A tryptophan on a loop is the most distinctive residue of our site, where it keeps company with phenylalanines, leucines and a few charged side chains. The target was a phosphatidylserine decarboxylase family protein from Bacteroidota, and the binder was a helical minibinder of 83 residues.

Target sequence: MTILQFFRDPKREFTINDGKIIAPADGKVVVIEETEEGEYFKDKRLQVSIFMSPLNVHINRYPIAGKVSFFKYHPGKFLAAWEPKSSTDNERTTVVVEHQNGTKILFRQIAGALARRIVWYCKEGDTAEQCGQMGFIKFGSRVDLFLPLGTKLDVKIGDVVKGSQSAIGSI

Starting binder: QDFIERFEELARSTKDPELKRILEEAIEEARRNGESISELMTKFLERAIDYMEENPDDDFDKDELDEVFEEMMDIYFDYMKNQ

Predicted complex (target, then binder):
Amino acid sequence: MTILQFFRDPKREFTINDGKIIAPADGKVVVIEETEEGEYFKDKRLQVSIFMSPLNVHINRYPIAGKVSFFKYHPGKFLAAWEPKSSTDNERTTVVVEHQNGTKILFRQIAGALARRIVWYCKEGDTAEQCGQMGFIKFGSRVDLFLPLGTKLDVKIGDVVKGSQSAIGSI
Amino acid sequence: QDFIERFEELARSTKDPELKRILEEAIEEARRNGESISELMTKFLERAIDYMEENPDDDFDKDELDEVFEEMMDIYFDYMKNQ
């Protein structure tokens, strides 16, 4: 077992901004689209997906502060994380955080083809601190965010984001 | 398999000799076996990670691995857009 890019160093400066959704992971924005969120919201949401390269820091962090109002682990397949069906068919978690202003953000940790296993530390009822670590995934994984329609985004497809620092959009 | 040509161009511009070798072998296997673009990319990534784990003292260019894989992702999305 060798964790080449996985350092237990939480010393990165966080960009705490309660009016913003902050990137939950290092990676590249690969999806921005309006799509049906079929598990929790059951309506159209703005999906933003970040592909986590195998060599980036794989720590997953809460994008907003609030209460974890929903959590579910889904066993599943291990399709390549860049495949669209990975979001629905792969091993994943679903986490909903409800901000103090009433806004709910859903995000998913999604395992890829080389993932060793999703690790999560959160549970329903937890208090989420913005940028607080809620888990990690190894090797070529993905995080999906599902935001309210009309969310003003700070990113576009192809942007490289840094977890705990890059703004995704406003709440 | 029009993605093969693009990956061959990527291999030609790849500088790290082990990274280049791994990519060239994955491309050749994909061409020979009719593998999908995702299969090629997964095989490349798996082998690059295995190499790094098996050879921790090697000066394998991790930054170039990231750059190559980002380019592979661009090729992937361009290819899938035309399907």

None of these binders was made or assayed; every structure and outcome was computed. Each candidate was built on the best design so far, the template. The starting binder could not be placed on the target with confidence.

## Candidate 1

We begin with E to Y at position 70, which ranked better and became the template. The binder now had a defined pose, with Y70, on helix 4, against target G27, K28, S53 and V160. A ring probably covered this patch better than a carboxylate could.

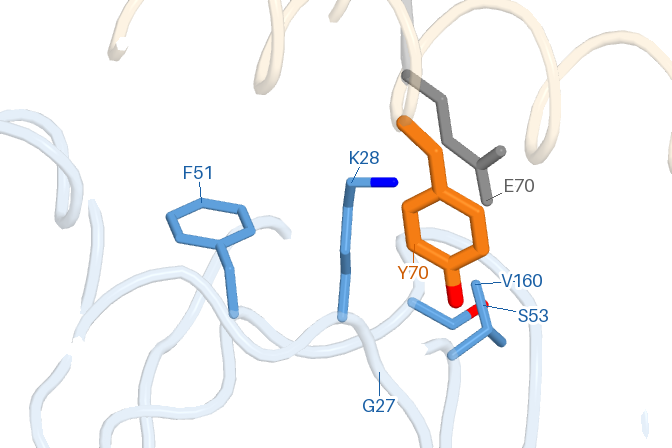
E to Y at position 70, old side chain gray and new orange, with target G27, K28 and V160 in blue. Each close-up shows one of several predicted models, with close polar atoms joined by dashes; the discussion ignores those that don't recur across predictions.

## Candidate 2

I to N at position 49 and L to F at position 65 together scored above the template, and both were kept. Position 49, on helix 3, touched target F139 either way. On helix 4, L65 had met only target L55, while the larger F65 also reached P54. Other contacts shifted too, and neither mutation could claim the gain alone.

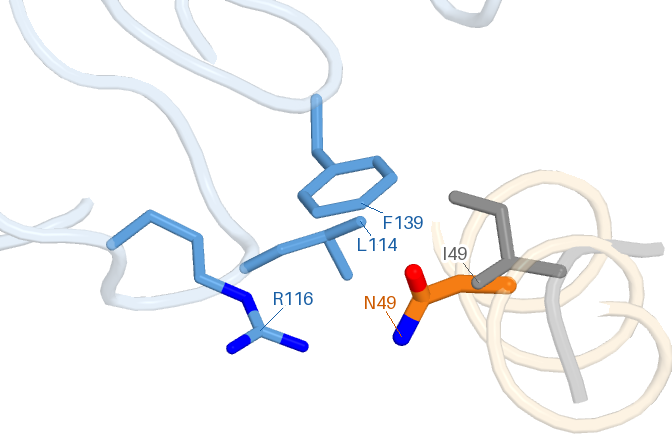
I to N at position 49, near target L114, R116 and F139.

## Candidate 3

K to N at position 62, with Y to E at position 70, ranked far worse. K62 had hydrogen bonded to target F6 and N56, and Y70 had covered the patch around target G27. With both replaced, no reliable pose remained.

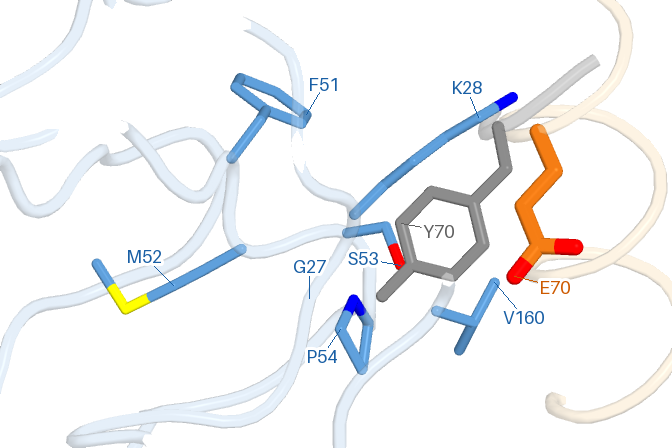
Y to E at position 70, with target G27, K28 and V160.

## Candidate 4

N to I at position 49, paired with Y to E at position 70, scored far below the template. I49 kept the contact with target F139. E70 formed a salt bridge with target K28, apparently a poor substitute for the ring's packing.

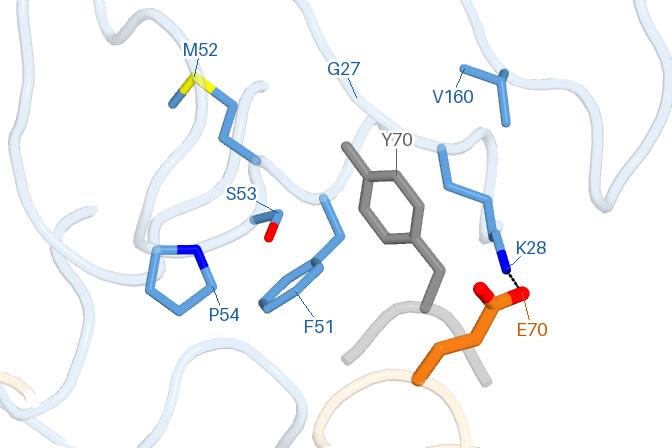
Y to E at position 70, beside target K28, S53 and V160.

## Candidate 5

With P to W at position 56 and K to M at position 62, the design was expected to be a weaker binder. Position 56, in a loop, only grazed the target either way. M62 leaned on target L55 but gave up the hydrogen bonds to F6 and N56, possibly a costly trade.

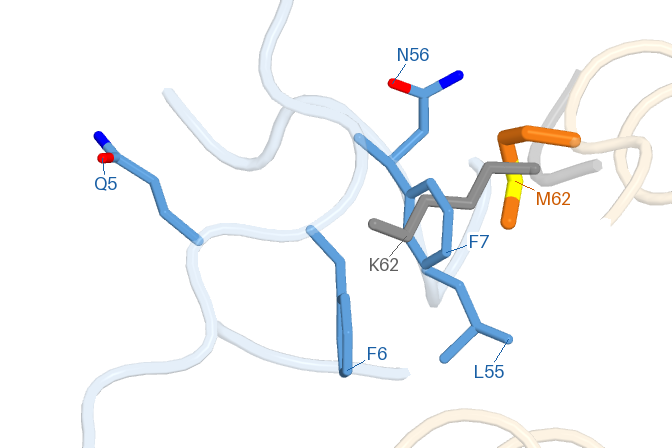
K to M at position 62, near target F6, L55 and N56.

## Candidate 6

F to V at position 69 plus Y to N at position 76 ranked worse. F69 had spanned target F51, P54 and W82, whereas valine reached only P54. N76 lost the tyrosine's contact with target W82. Taking two rings away from that tryptophan likely outweighed the contacts gained elsewhere.

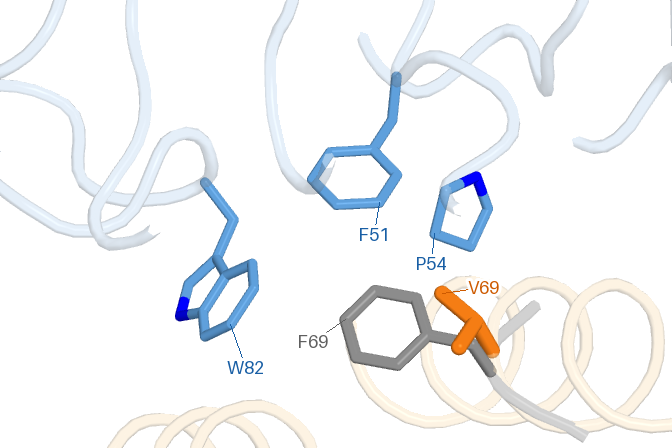
F to V at position 69, with target F51, P54 and W82.

## Candidate 7

Next came S to H at position 38 and Y to L at position 76, which scored below the template. S38, on helix 3, had hydrogen bonded to target W82 and E83; histidine engaged only W82. L76 still touched that tryptophan. The missing bond or the missing aromatic ring may have been responsible.

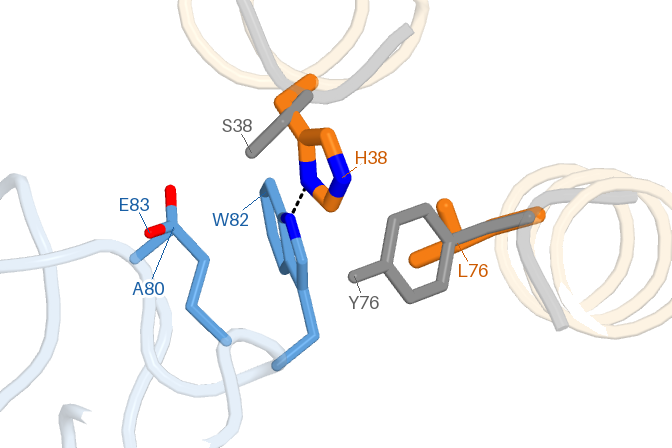
S to H at position 38 and Y to L at position 76, around target W82 and E83.

## Candidate 8

N to V at position 49 with P to S at position 56 ranked about level, so the template stayed. Valine met target F139 as asparagine had, and the binder's loop lost only a glancing touch on target Q5.

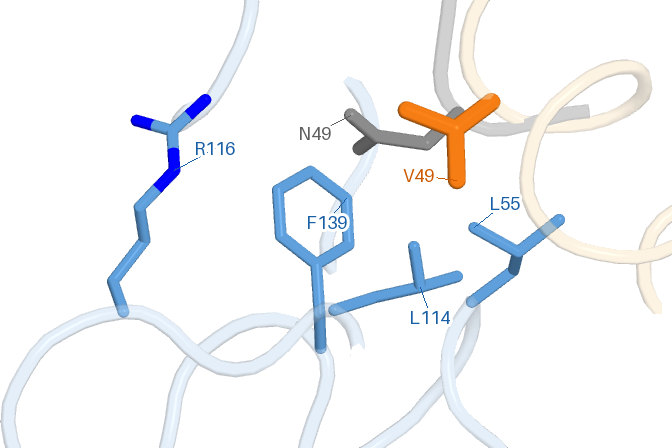
N to V at position 49, near target L55, L114 and F139.

## Candidate 9

I to L at position 22 and M to I at position 52 ranked better and were carried forward. Position 22, on helix 2, made no lasting target contact, and position 52 met target L55 before and after. Elsewhere, K62 gained packing on target L55, and Y76 a hydrogen bond to target E83, so the benefit may have been indirect.

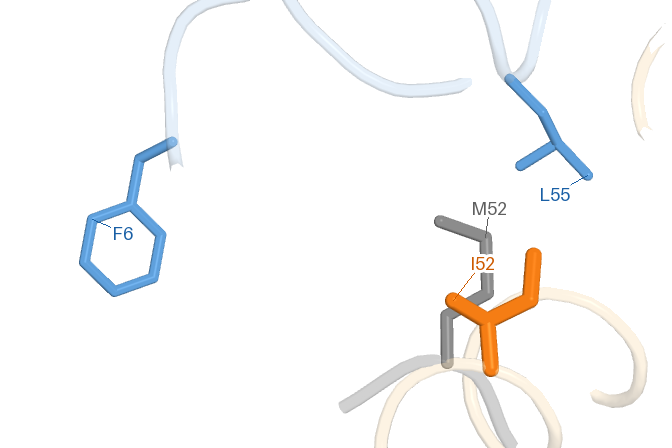
M to I at position 52, beside target F6 and L55.

## Candidate 10

K to W at position 62 and D to W at position 74 gave what was expected to be a far weaker binder. Both tryptophans found packing partners, but D74's salt bridge to target K28 vanished, as did hydrogen bonds from binder positions 62 and 63 to target N56. Bulk seemingly could not replace those polar pairings.

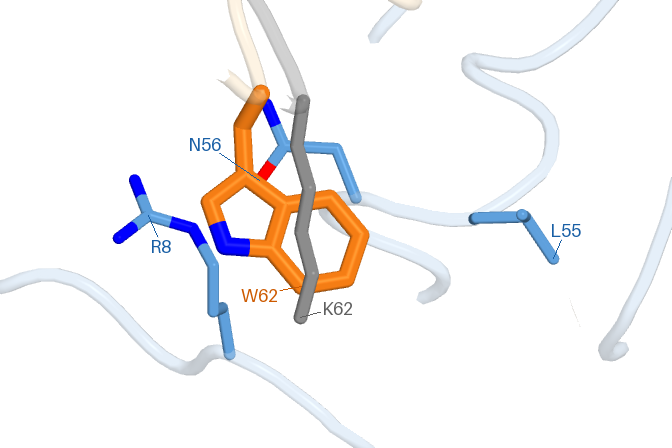
K to W at position 62, with target R8, L55 and N56.

## Candidate 11

A single mutation, F to R at position 69, scored far below the template. The binder could no longer be placed confidently. Phenylalanine had sat among target F51, P54 and W82, nonpolar surroundings where burying a charge would presumably be expensive.

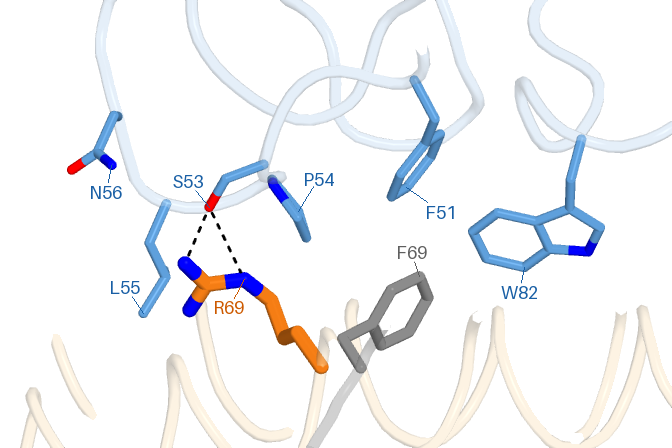
F to R at position 69, among target F51, P54 and W82.

## Candidate 12

R to K at position 47 with M to L at position 73 scored above the template and replaced it. Neither residue at 47 held a target contact. M73 had touched target F51, and L73 added W82, a plausible though unisolated source of the gain.

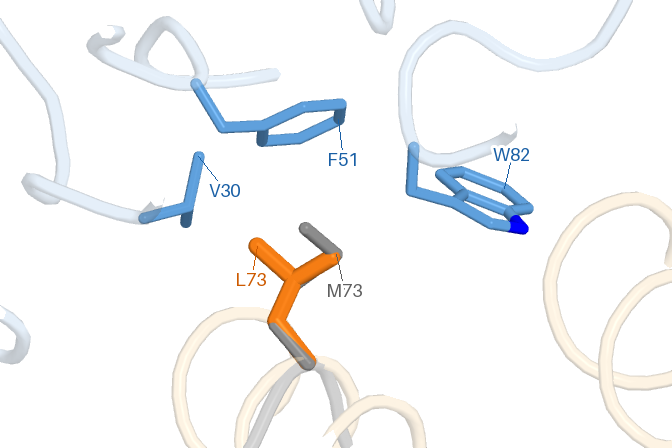
M to L at position 73, near target V30, F51 and W82.

## Candidate 13

E to R at position 46 and D to E at position 63 ranked worse. Position 46 stayed against target L114. The longer E63 lost aspartate's hydrogen bond to target N56, and binder K62 and D66 also lost contacts along that target loop, suggesting that side-chain length mattered there.

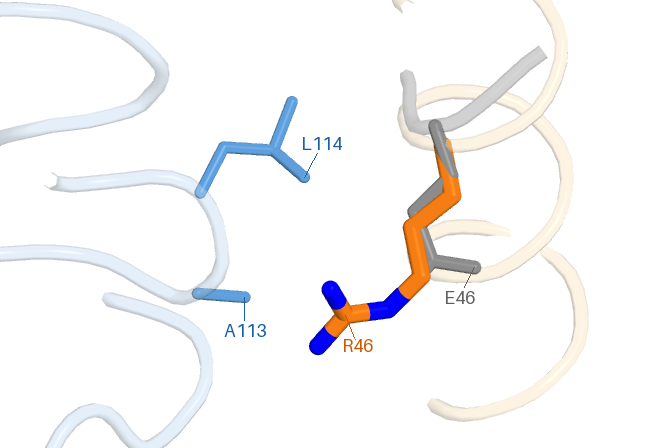
E to R at position 46, beside target A113 and L114.

## Candidate 14

S to K at position 13 and K to R at position 20 scored about the same and were not kept. These positions, on helices 1 and 2, had no persistent contact with the target before or after.

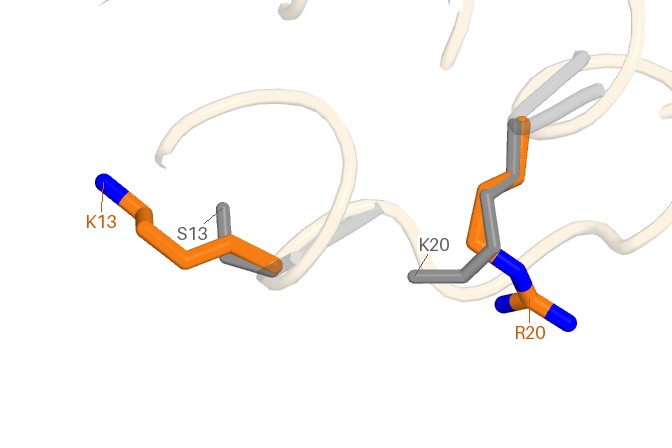
S to K at position 13 and K to R at position 20, with no target residue near enough to draw.

## Candidate 15

With D to N at position 16 and N to I at position 49, the design was expected to be a stronger binder and became the template. Position 16, in a loop, stayed off the interface. N49 had touched only target F139, while I49 also reached L55 and L114. Isoleucine seemed to suit this hydrophobic cluster in the current template, hinting that candidate 2 had owed its gain to F65.

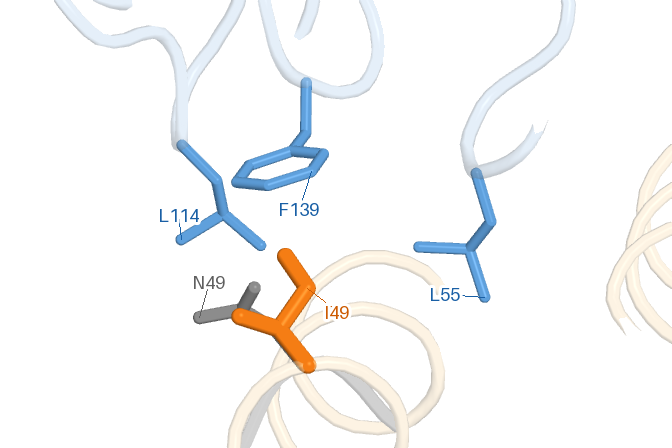
N to I at position 49, with target L55, L114 and F139.

## Candidate 16

I to W at position 49 alongside Y to E at position 70 ranked far worse. W49 kept target L55 and F139 but lost L114. E70 held on to target K28 alone, giving up G27, P54 and V160. Every return to glutamate here had fared badly, though always beside another mutation.

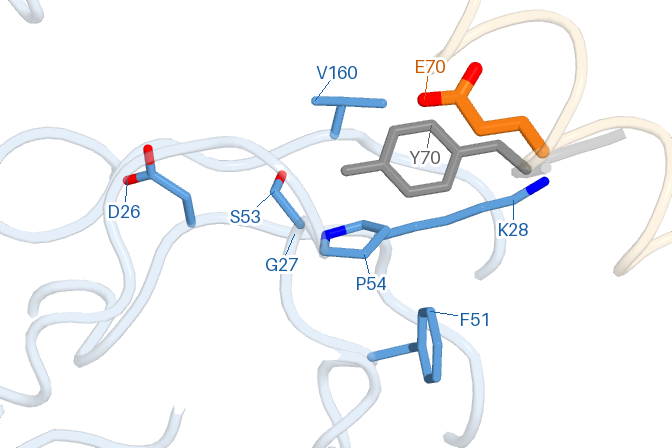
Y to E at position 70, near target G27, K28, P54 and V160.

## Candidate 17

L to I at position 73 and F to Y at position 77 ranked about even, leaving the template unchanged. I73 preserved the contacts with target F51 and W82. Y77 kept target V30 and added packing on W82 and a hydrogen bond to its backbone. The contacts did not explain why this brought no gain.

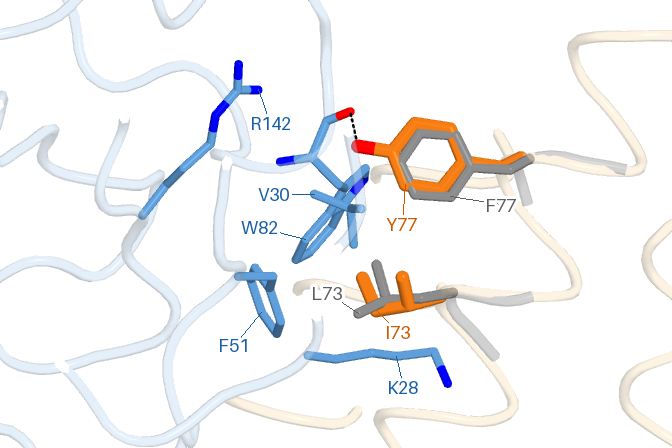
L to I at position 73 and F to Y at position 77, with target V30, F51 and W82.

## What the target wanted

The best design was candidate 15, which ranked far better than the start and had a confidently predicted interface. Its mutations were to N16, L22, K47, I52, F65, Y70 and L73.

Final binder: QDFIERFEELARSTKNPELKRLLEEAIEEARRNGESISELMTKFLEKAIDYIEENPDDDFDKDEFDEVFYEMLDIYFDYMKNQ

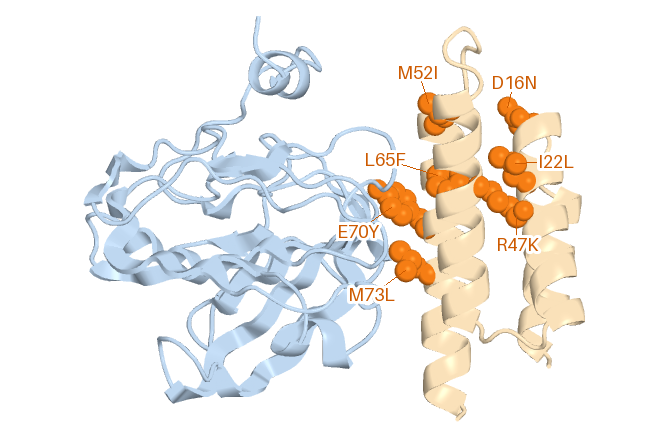
The final complex, target pale blue and binder pale orange, with side chains that differ from the start as orange spheres.

Helices 3 and 4 carried the interface. The predictions most clearly favored two aromatic residues, each varied on its own: Y70 against target G27, K28 and V160, and F69 among target F51, P54 and W82. On evidence from paired mutations, they also favored hydrophobic packing from F65 on target P54 and L55, L73 and Y76 on target W82, and I49 on target L55, L114 and F139.

Around that core, the favored designs kept short polar side chains: S38 for target W82 and E83, D63 for target N56, and D74 for target K28. They also kept K62 beside target N56. The predictions argued against arginine at 69, glutamate at 70, shrinking the rings around target W82, and trading polar contacts for bulk.